# Side-chain swaps in a minibinder against a DUF58 protein

A phenylalanine on a loop, with both charged and greasy neighbours, is the landmark of this site on a DUF58 domain-containing protein from Clostridia. A series of mutants of a 79-residue minibinder was ranked against that surface. Every structure and outcome here was predicted by computer, and no binding was measured.

Target sequence: MKEKVFDENFYRKLESISIKARMTLTDGAAGGRKSKAKGSSVEFSDFREYTPGDDFRRIDWNAYGRFDKLFLRLFMEEREALLNIFCDCSKSMDFGEKSKAAMALRITGILTYLALNNLDRVCLNRLQEGTVVTSSSYMGKSSFQKALQFLESGSFMGNTNLAESIKRKELKSRGISVVISDFFTTGSIDEVIKYLAFKKQQIILIQVLCEDELDPRLGGQVRLVDSETEAEMNLTITPKLLKAYEAKLRGLQTGIKASAKKYGGVFFHISSSDSLEKIVFEDFAREGLL

Starting binder: SDLSPEEARFWATYIAYAMVNGSSTGPPEEADRENREIMSGLDPDDKESLRKIVLFYRSVSEPTAEEEEAIRRILAQLQ

Computed backbone of the complex, before any changes:
Amino acid sequence: MKEKVFDENFYRKLESISIKARMTLTDGAAGGRKSKAKGSSVEFSDFREYTPGDDFRRIDWNAYGRFDKLFLRLFMEEREALLNIFCDCSKSMDFGEKSKAAMALRITGILTYLALNNLDRVCLNRLQEGTVVTSSSYMGKSSFQKALQFLESGSFMGNTNLAESIKRKELKSRGISVVISDFFTTGSIDEVIKYLAFKKQQIILIQVLCEDELDPRLGGQVRLVDSETEAEMNLTITPKLLKAYEAKLRGLQTGIKASAKKYGGVFFHISSSDSLEKIVFEDFAREGLL
Amino acid sequence: SDLSPEEARFWATYIAYAMVNGSSTGPPEEADRENREIMSGLDPDDKESLRKIVLFYRSVSEPTAEEEEAIRRILAQLQ
Repeated sequence: MKEKVFDENFYRKLESISIKARMTLTDGAAGGRKSKAKGSSVEFSDFREYTPGDDFRRIDWNAYGRFDKLFLRLFMEEREALLNIFCDCSKSMDFGEKSKAAMALRITGILTYLALNNLDRVCLNRLQEGTVVTSSSYMGKSSFQKALQFLESGSFMGNTNLAESIKRKELKSRGISVVISDFFTTGSIDEVIKYLAFKKQQIILIQVLCEDELDPRLGGQVRLVDSETEAEMNLTITPKLLKAYEAKLRGLQTGIKASAKKYGGVFFHISSSDSLEKIVFEDFAREGLL
Repeated sequence: SDLSPEEARFWATYIAYAMVNGSSTGPPEEADRENREIMSGLDPDDKESLRKIVLFYRSVSEPTAEEEEAIRRILAQLQ
């Protein structure tokens, strides 16, 4: 990743998301009910102590309720629920022009921000090579910068075995578990889902892929070069080969979605090039998370 | 247009990863049936390209035992 993941642009996007949610509810809420808000308004300044002035204090959780099945559950109905976010930190996540890793960290940051403002506890878990690195349990708005520092301190390397890594996390109480990955893992994704269900977790699976992985349009002559030996291999990627790839990807996605649904969980995919606003207001809303 | 070397490596790795990973999870018989169906839509030139991609992936990755088995089954179907 060439740029800082949690930069001024990220904080501006968080503010824009909160403003848009308020404006949307105001425009459509002529006779609407207020969503039950928890505590005071969300304050962006509380976690941007080094850039005061941004005004997340204007986030009106009551206006938020039209999009808010997941956030209402996180913040109003399941007080003191532990939110565990499992972030895949394998090498496959940190590749391509619009890094999947950067998007995974940004989505984790958004979810953490929302949970900490609602007095819920958040635990962050970096998954790598069949192991897990677990953060402190964060609580309260003042913990947000520590959470972002934990996310920034990791690196994206090694292979993925989600089931092995997640099973190393002891989940002693019911709560919410979010898994953010490209789901190109060794081991069984069904094992991940069954383990989380057995531990009484609300399961949320978010697949992050780059645009080329989701909609491959590149065809023609391809020259493969082994970076260590400089050996060359020439081949042609045809439309039929791309269709075979797309069929395999869609089969994987359909299988994960069906498996999660058996246990009341959700699965959806996003592009690493999507705007954070699209993800929150279109993808999360479509899946009933808002 | 021409791919950069990094883009070409990414594509080969990703296509192979999808084929191999989708074939290394779940029952092998089900994966083999799905692969036969997918490969029935490929002409011989396409099959040869896929074989090259899978072999390239094998050479630059550290496949697990499950991935090695899936790779062997995929390559057998491409012959």

In the starting model, the binder's first helix lay against that phenylalanine, F184, and against target F95, E213 and Y245. Helix 2 met the target helix carrying A244 and K248, while helix 3 followed the target strand around L235. Each mutant was made from, and compared with, the working design, meaning the best one up to that point.

1. D43W replaced an aspartate in the binder loop before helix 3, where it only grazed target K240. The swap was predicted to be very harmful. The mutant could not be placed on the target with confidence, so its contacts offered no explanation. Possibly the loop needed a small polar residue to hold its shape.

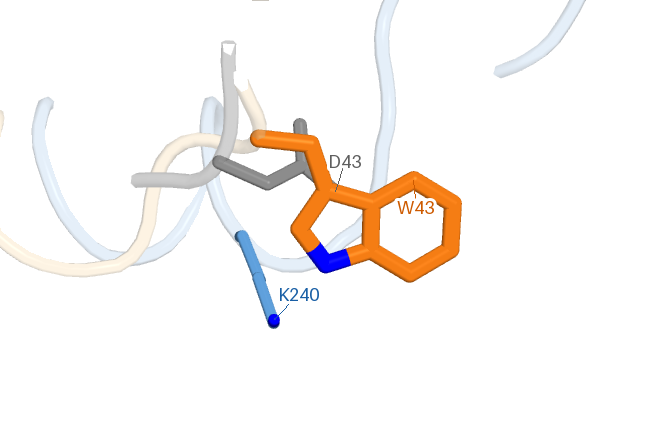
D43W near target K240, with the mutant laid onto the earlier design's pose, the old side chain in gray, the new one in orange and the target in blue. Dashes in these pictures mark polar contacts in a single prediction; the description keeps to bonds found in a majority of the models.

2. D46E lengthened an aspartate in binder helix 3 that rested against target T238 and hydrogen-bonded to it. This mutant was predicted to bind more weakly. The glutamate kept the T238 bond and added a salt bridge to target K240, so the local contacts did not explain the loss. Farther off, helix 1 contacts shifted, with binder A18 leaving target Y245.

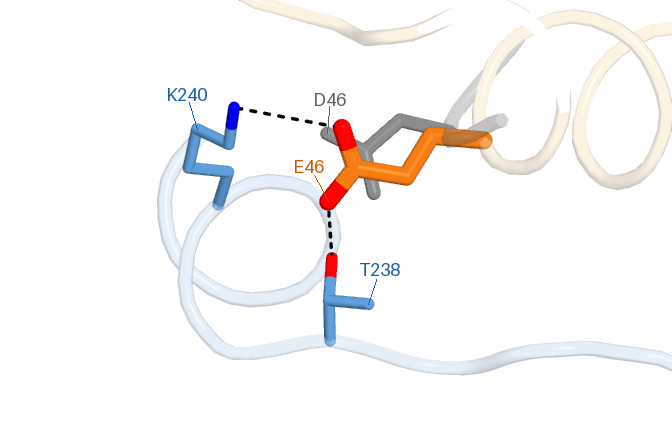
D46E beside target T238 and K240.

3. K52I changed a helix 3 lysine that lay against target L235 and hydrogen-bonded to the backbone of target N234. Predicted binding hardly moved, and the starting design stayed in place. Isoleucine gave up the hydrogen bond but touched target M233 as well as L235, which suggested an even trade of polar contact for greasy contact.

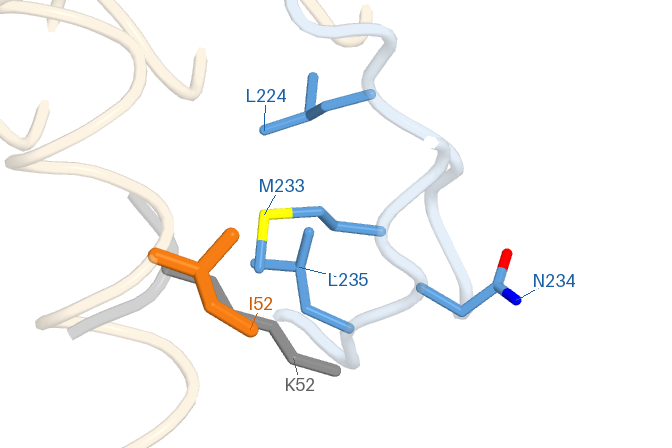
K52I with target L224, M233, N234 and L235.

4. Y14R put arginine in place of a helix 1 tyrosine that sat among target F184, E213 and Y245. The mutant was predicted to bind much more tightly and became the working design. Arginine still leaned on F184, and it formed salt bridges with target D182 and E213 and a hydrogen bond to S92. Pairing with those acids, which a neutral tyrosine could not do in the same way, probably outweighed the nearby positive charge of target K100.

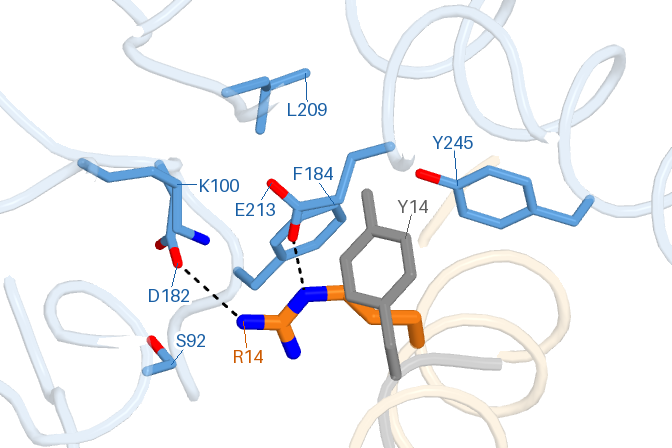
Y14R among target S92, K100, D182, F184, L209, E213 and Y245.

5. D46E was made again, now alongside R14, where the helix 3 aspartate bonded to target T238 and also touched L241. This time the swap was predicted to be harmless, though with no gain to carry forward. Glutamate again held T238 and paired with target K240. Since it had fared worse in the starting design, its effect seemed to depend on the rest of the binder.

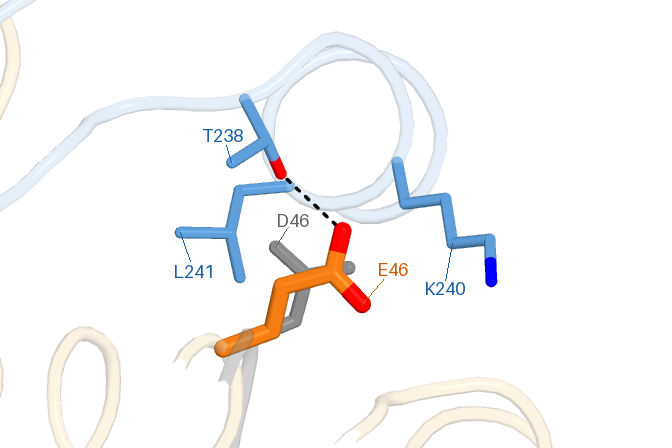
D46E with target T238, K240 and L241.

6. R14M and G22Y came together. The first removed the arginine paired with target D182 and E213, and the second replaced a loop glycine whose backbone bonded to that of target L252. The pair was expected to hurt. Methionine touched target F184 and Y245 but could form no salt bridges, while tyrosine spread over target F184, K248, L249 and L252. The lost charge was a plausible cause, although the two swaps were not separated.

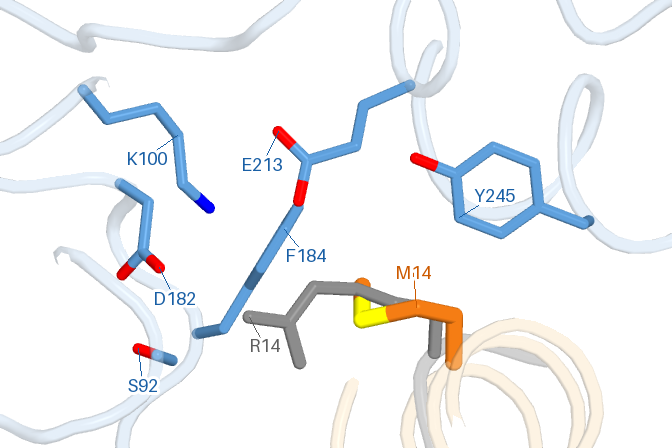
R14M among target S92, K100, D182, F184, E213 and Y245.

7. I15L reshaped a helix 1 side chain that nestled against target I237 and Y245. Weaker binding was predicted. Leucine kept Y245 but exchanged I237 for L241, and elsewhere binder R14 lost its bond to target S92 and binder A18 its contact with Y245. The two side chains are the same size and branch at different carbons, so a change in shape may have nudged the whole helix.

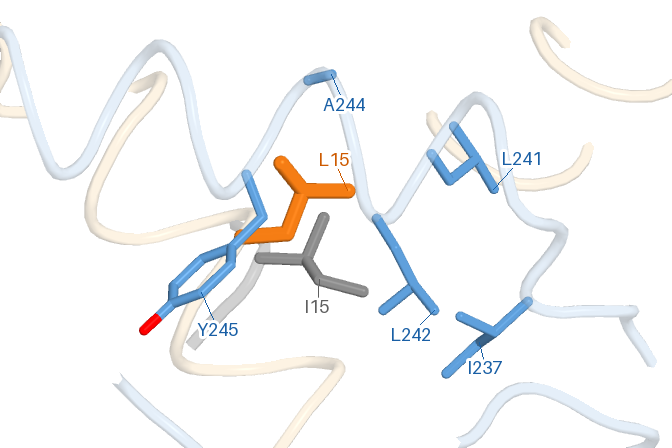
I15L with target I237, L241, L242, A244 and Y245.

8. I38V trimmed a helix 2 residue lying against target A244 and K248, while E62K reversed the charge of a loop residue with no lasting target contact. Together they were predicted to be helpful, and both joined the working design. Valine kept the same partners, K62 stayed clear of the target, and new contacts appeared from binder E7 to target F95 and from binder S24 to target G251 and T254. A smaller side chain may have let the binder settle, or the charge change may have mattered, but neither swap could be credited alone.

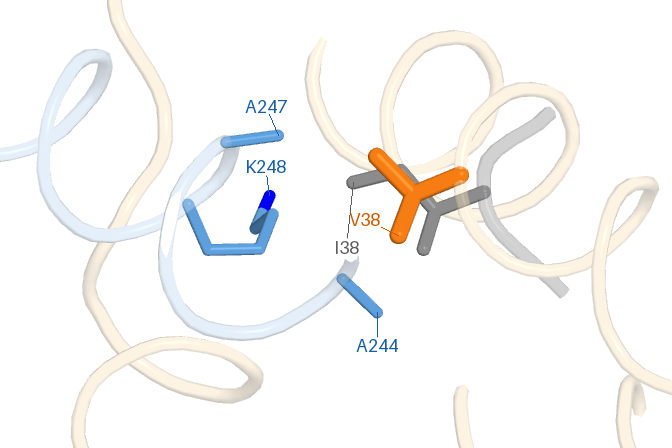
I38V beside target A244, A247 and K248.

9. R14M was combined with D46S. In the new working design, the helix 1 arginine lay on target F184 and paired with E213, and the helix 3 aspartate bonded to target T238. The prediction was for far weaker binding. Methionine retained only F184, serine kept the T238 hydrogen bond without the packing, and binder S24 lost its contacts with G251 and T254. The missing salt bridge was again a likely contributor, perhaps compounded by the shorter side chain at 46.

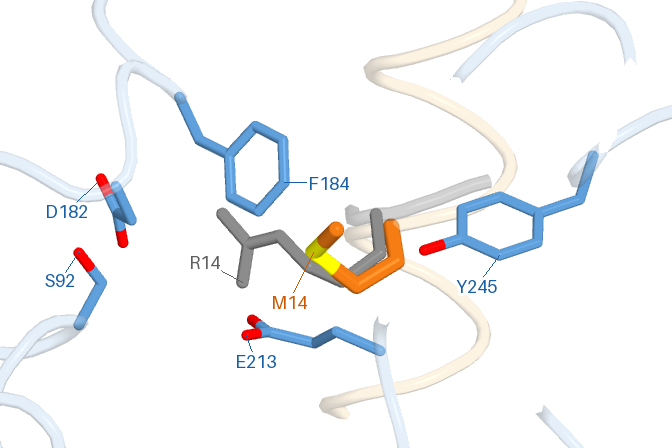
R14M with target S92, D182, F184, E213 and Y245.

10. S61H enlarged a binder loop serine that just brushed target T186. The swap was expected neither to help nor to hurt, and it was not kept. Histidine found no stable partner on the target, so this position probably lay too far out to matter much.

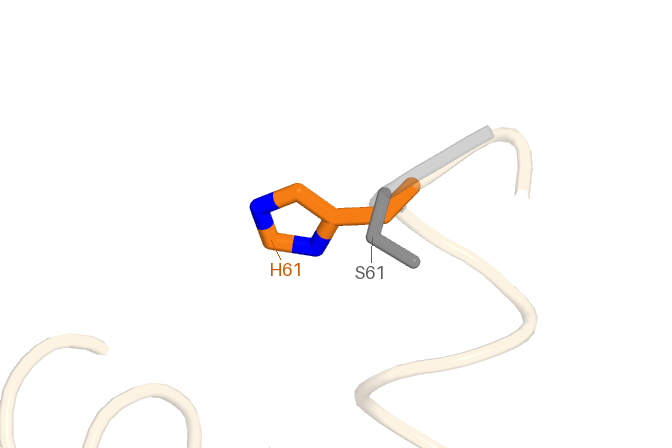
S61H, with no target residue near enough to be drawn.

11. F10L and D46L placed leucines in helices 1 and 3. The phenylalanine had rested on target F95 and E213, and the aspartate had bonded to target T238. This combination was expected to hurt badly. L10 reached only F95, which binder E6 and E7 no longer touched, and L46 traded T238 for contact with target K240 and L241. Either the lost hydrogen bond or the thinner packing around F95 could have been responsible, or both.

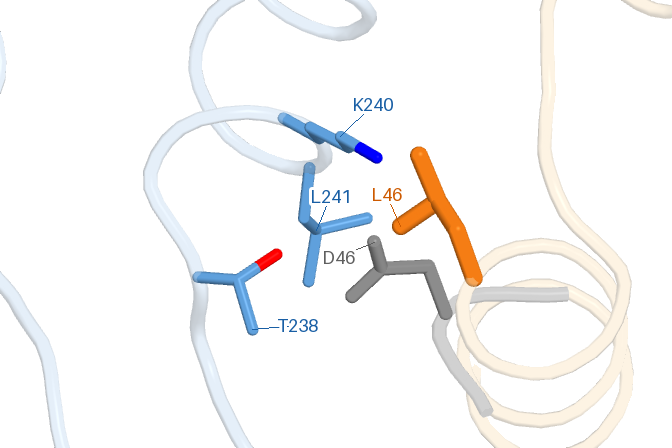
D46L beside target T238, K240 and L241.

12. D2E extended a residue near the binder's N-terminus that skimmed target Q221, and A18V enlarged a helix 1 alanine facing target Y245 and K248. The two were predicted to be harmless, and the working design was unchanged. Glutamate settled against Q221, and valine added target L249 to the alanine's partners. There seemed to be room for a little more bulk, but no clear reward for supplying it.

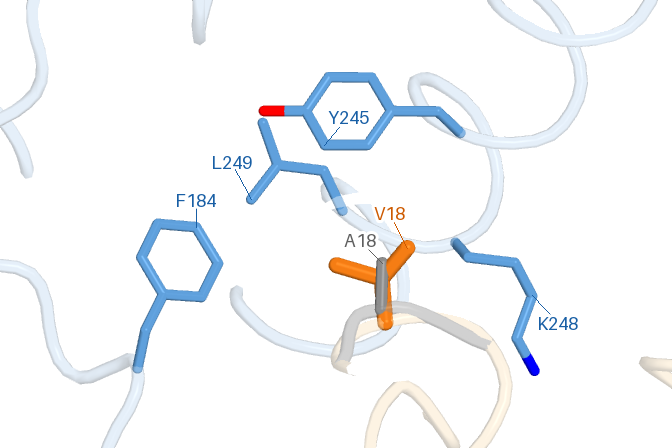
A18V with target F184, Y245, K248 and L249.

13. S1D altered the binder's first residue, loosely adjacent to target G219, G220 and Q221, while R14I replaced the arginine that met target F184 and E213. The mutant was predicted to bind more weakly. D1 remained as peripheral as the serine, whereas isoleucine touched only target Y245. That made position 14 the likelier cause, in keeping with the other paired swaps that removed the arginine.

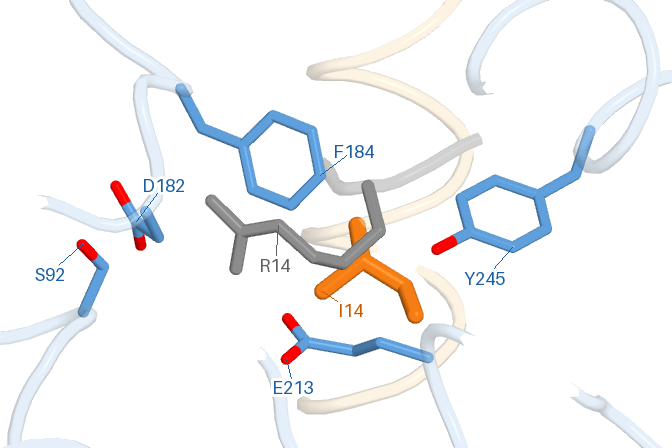
R14I among target S92, D182, F184, E213 and Y245.

14. G41A added a methyl group to a helix 2 glycine that made only glancing contact with target K240. No real change in binding was predicted, and glycine stayed. Alanine was just as loosely engaged, presumably because the position sat at the rim of the interface.

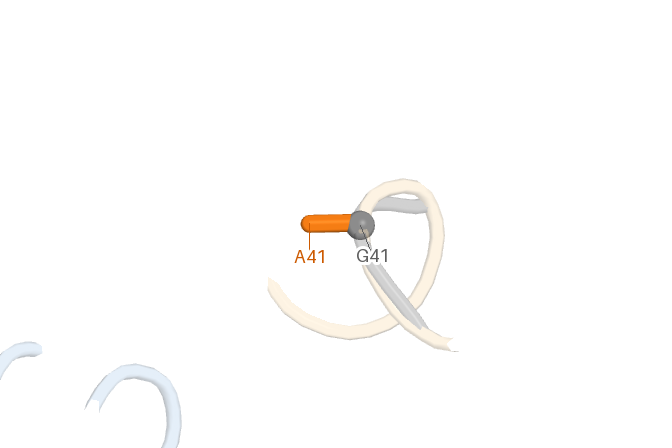
G41A, with no target residue within drawing distance.

15. A8S and F10W both fell in helix 1, where the alanine touched target V222 and the phenylalanine met target F95 and E213. Their combined effect was predicted to be neutral, so neither was retained. Serine stayed on V222, and tryptophan held the old partners while reaching target S92 and C210. Neighbouring binder W11 lost its contact with E213, which may have offset the larger ring's extra reach.

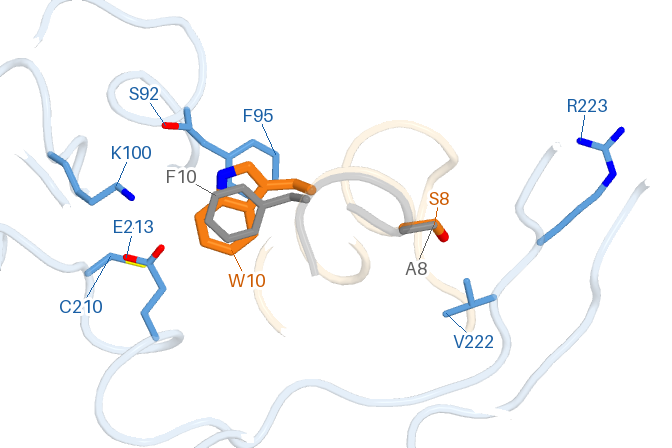
F10W and A8S with target S92, F95, K100, C210, E213, V222 and R223.

16. F10H changed the same phenylalanine beside target F95 and E213, and G41Y replaced the helix 2 glycine at the fringe of target K240. This mutant was expected to bind about as well as the working design, which it did not replace. Histidine stayed against F95 and hydrogen-bonded to E213, while tyrosine scarcely engaged K240. A polar ring could apparently stand in for phenylalanine here.

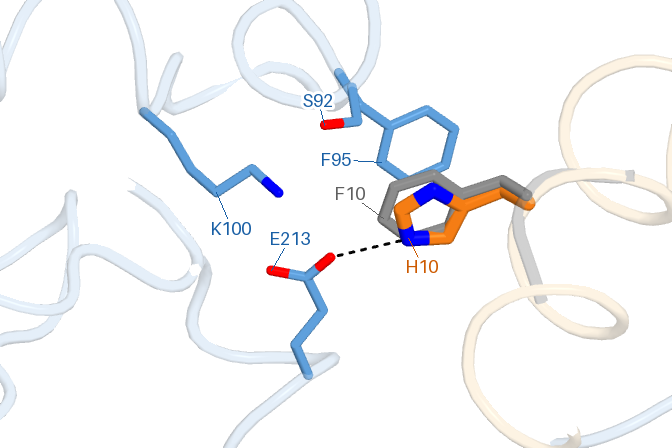
F10H with target S92, F95, K100 and E213.

The best design overall was mutant 8, carrying Y14R, I38V and E62K. Its interface was modelled with confidence, and it was predicted to bind far more tightly than the starting binder.

Final binder: SDLSPEEARFWATRIAYAMVNGSSTGPPEEADRENREVMSGLDPDDKESLRKIVLFYRSVSKPTAEEEEAIRRILAQLQ

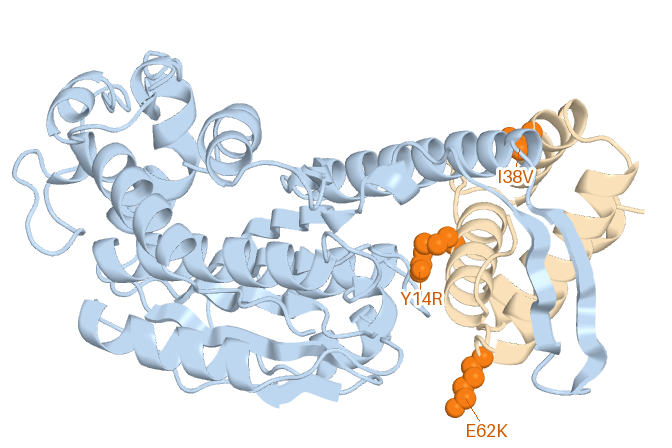
The final complex, with the target in pale blue, the binder in pale orange and the side chains that differ from the start as orange spheres.

For this target, the predictions favored above all an arginine at binder position 14, long enough to lie along target F184 and pair with E213. The rest of helix 1 supplied much of the packing. Binder W11 and I15 met target Y245, Y17 hydrogen-bonded to the backbone on either side of F184, and F10 met target F95. Mutants with other aromatic rings at position 10 held their ground.

On helix 2, the favored design had N35 bonded to target K248 and a compact valine at 38, tested only together with lysine at loop position 62. On helix 3, it had aspartate at 46 bonded to target T238, with hydrophobic residues at 50, 53 and 56 covering target L241, L235 and L224. Binder positions 41, 52 and 61 accepted the swaps tried without improving.

The predictions argued against tryptophan at 43 and leucine at 15, and no mutant that replaced D46 came out ahead. Every mutant that exchanged R14 for a hydrophobic residue fell behind, though each carried a second swap. Overall, they favored matching the site's charge and shape over simply adding bulk.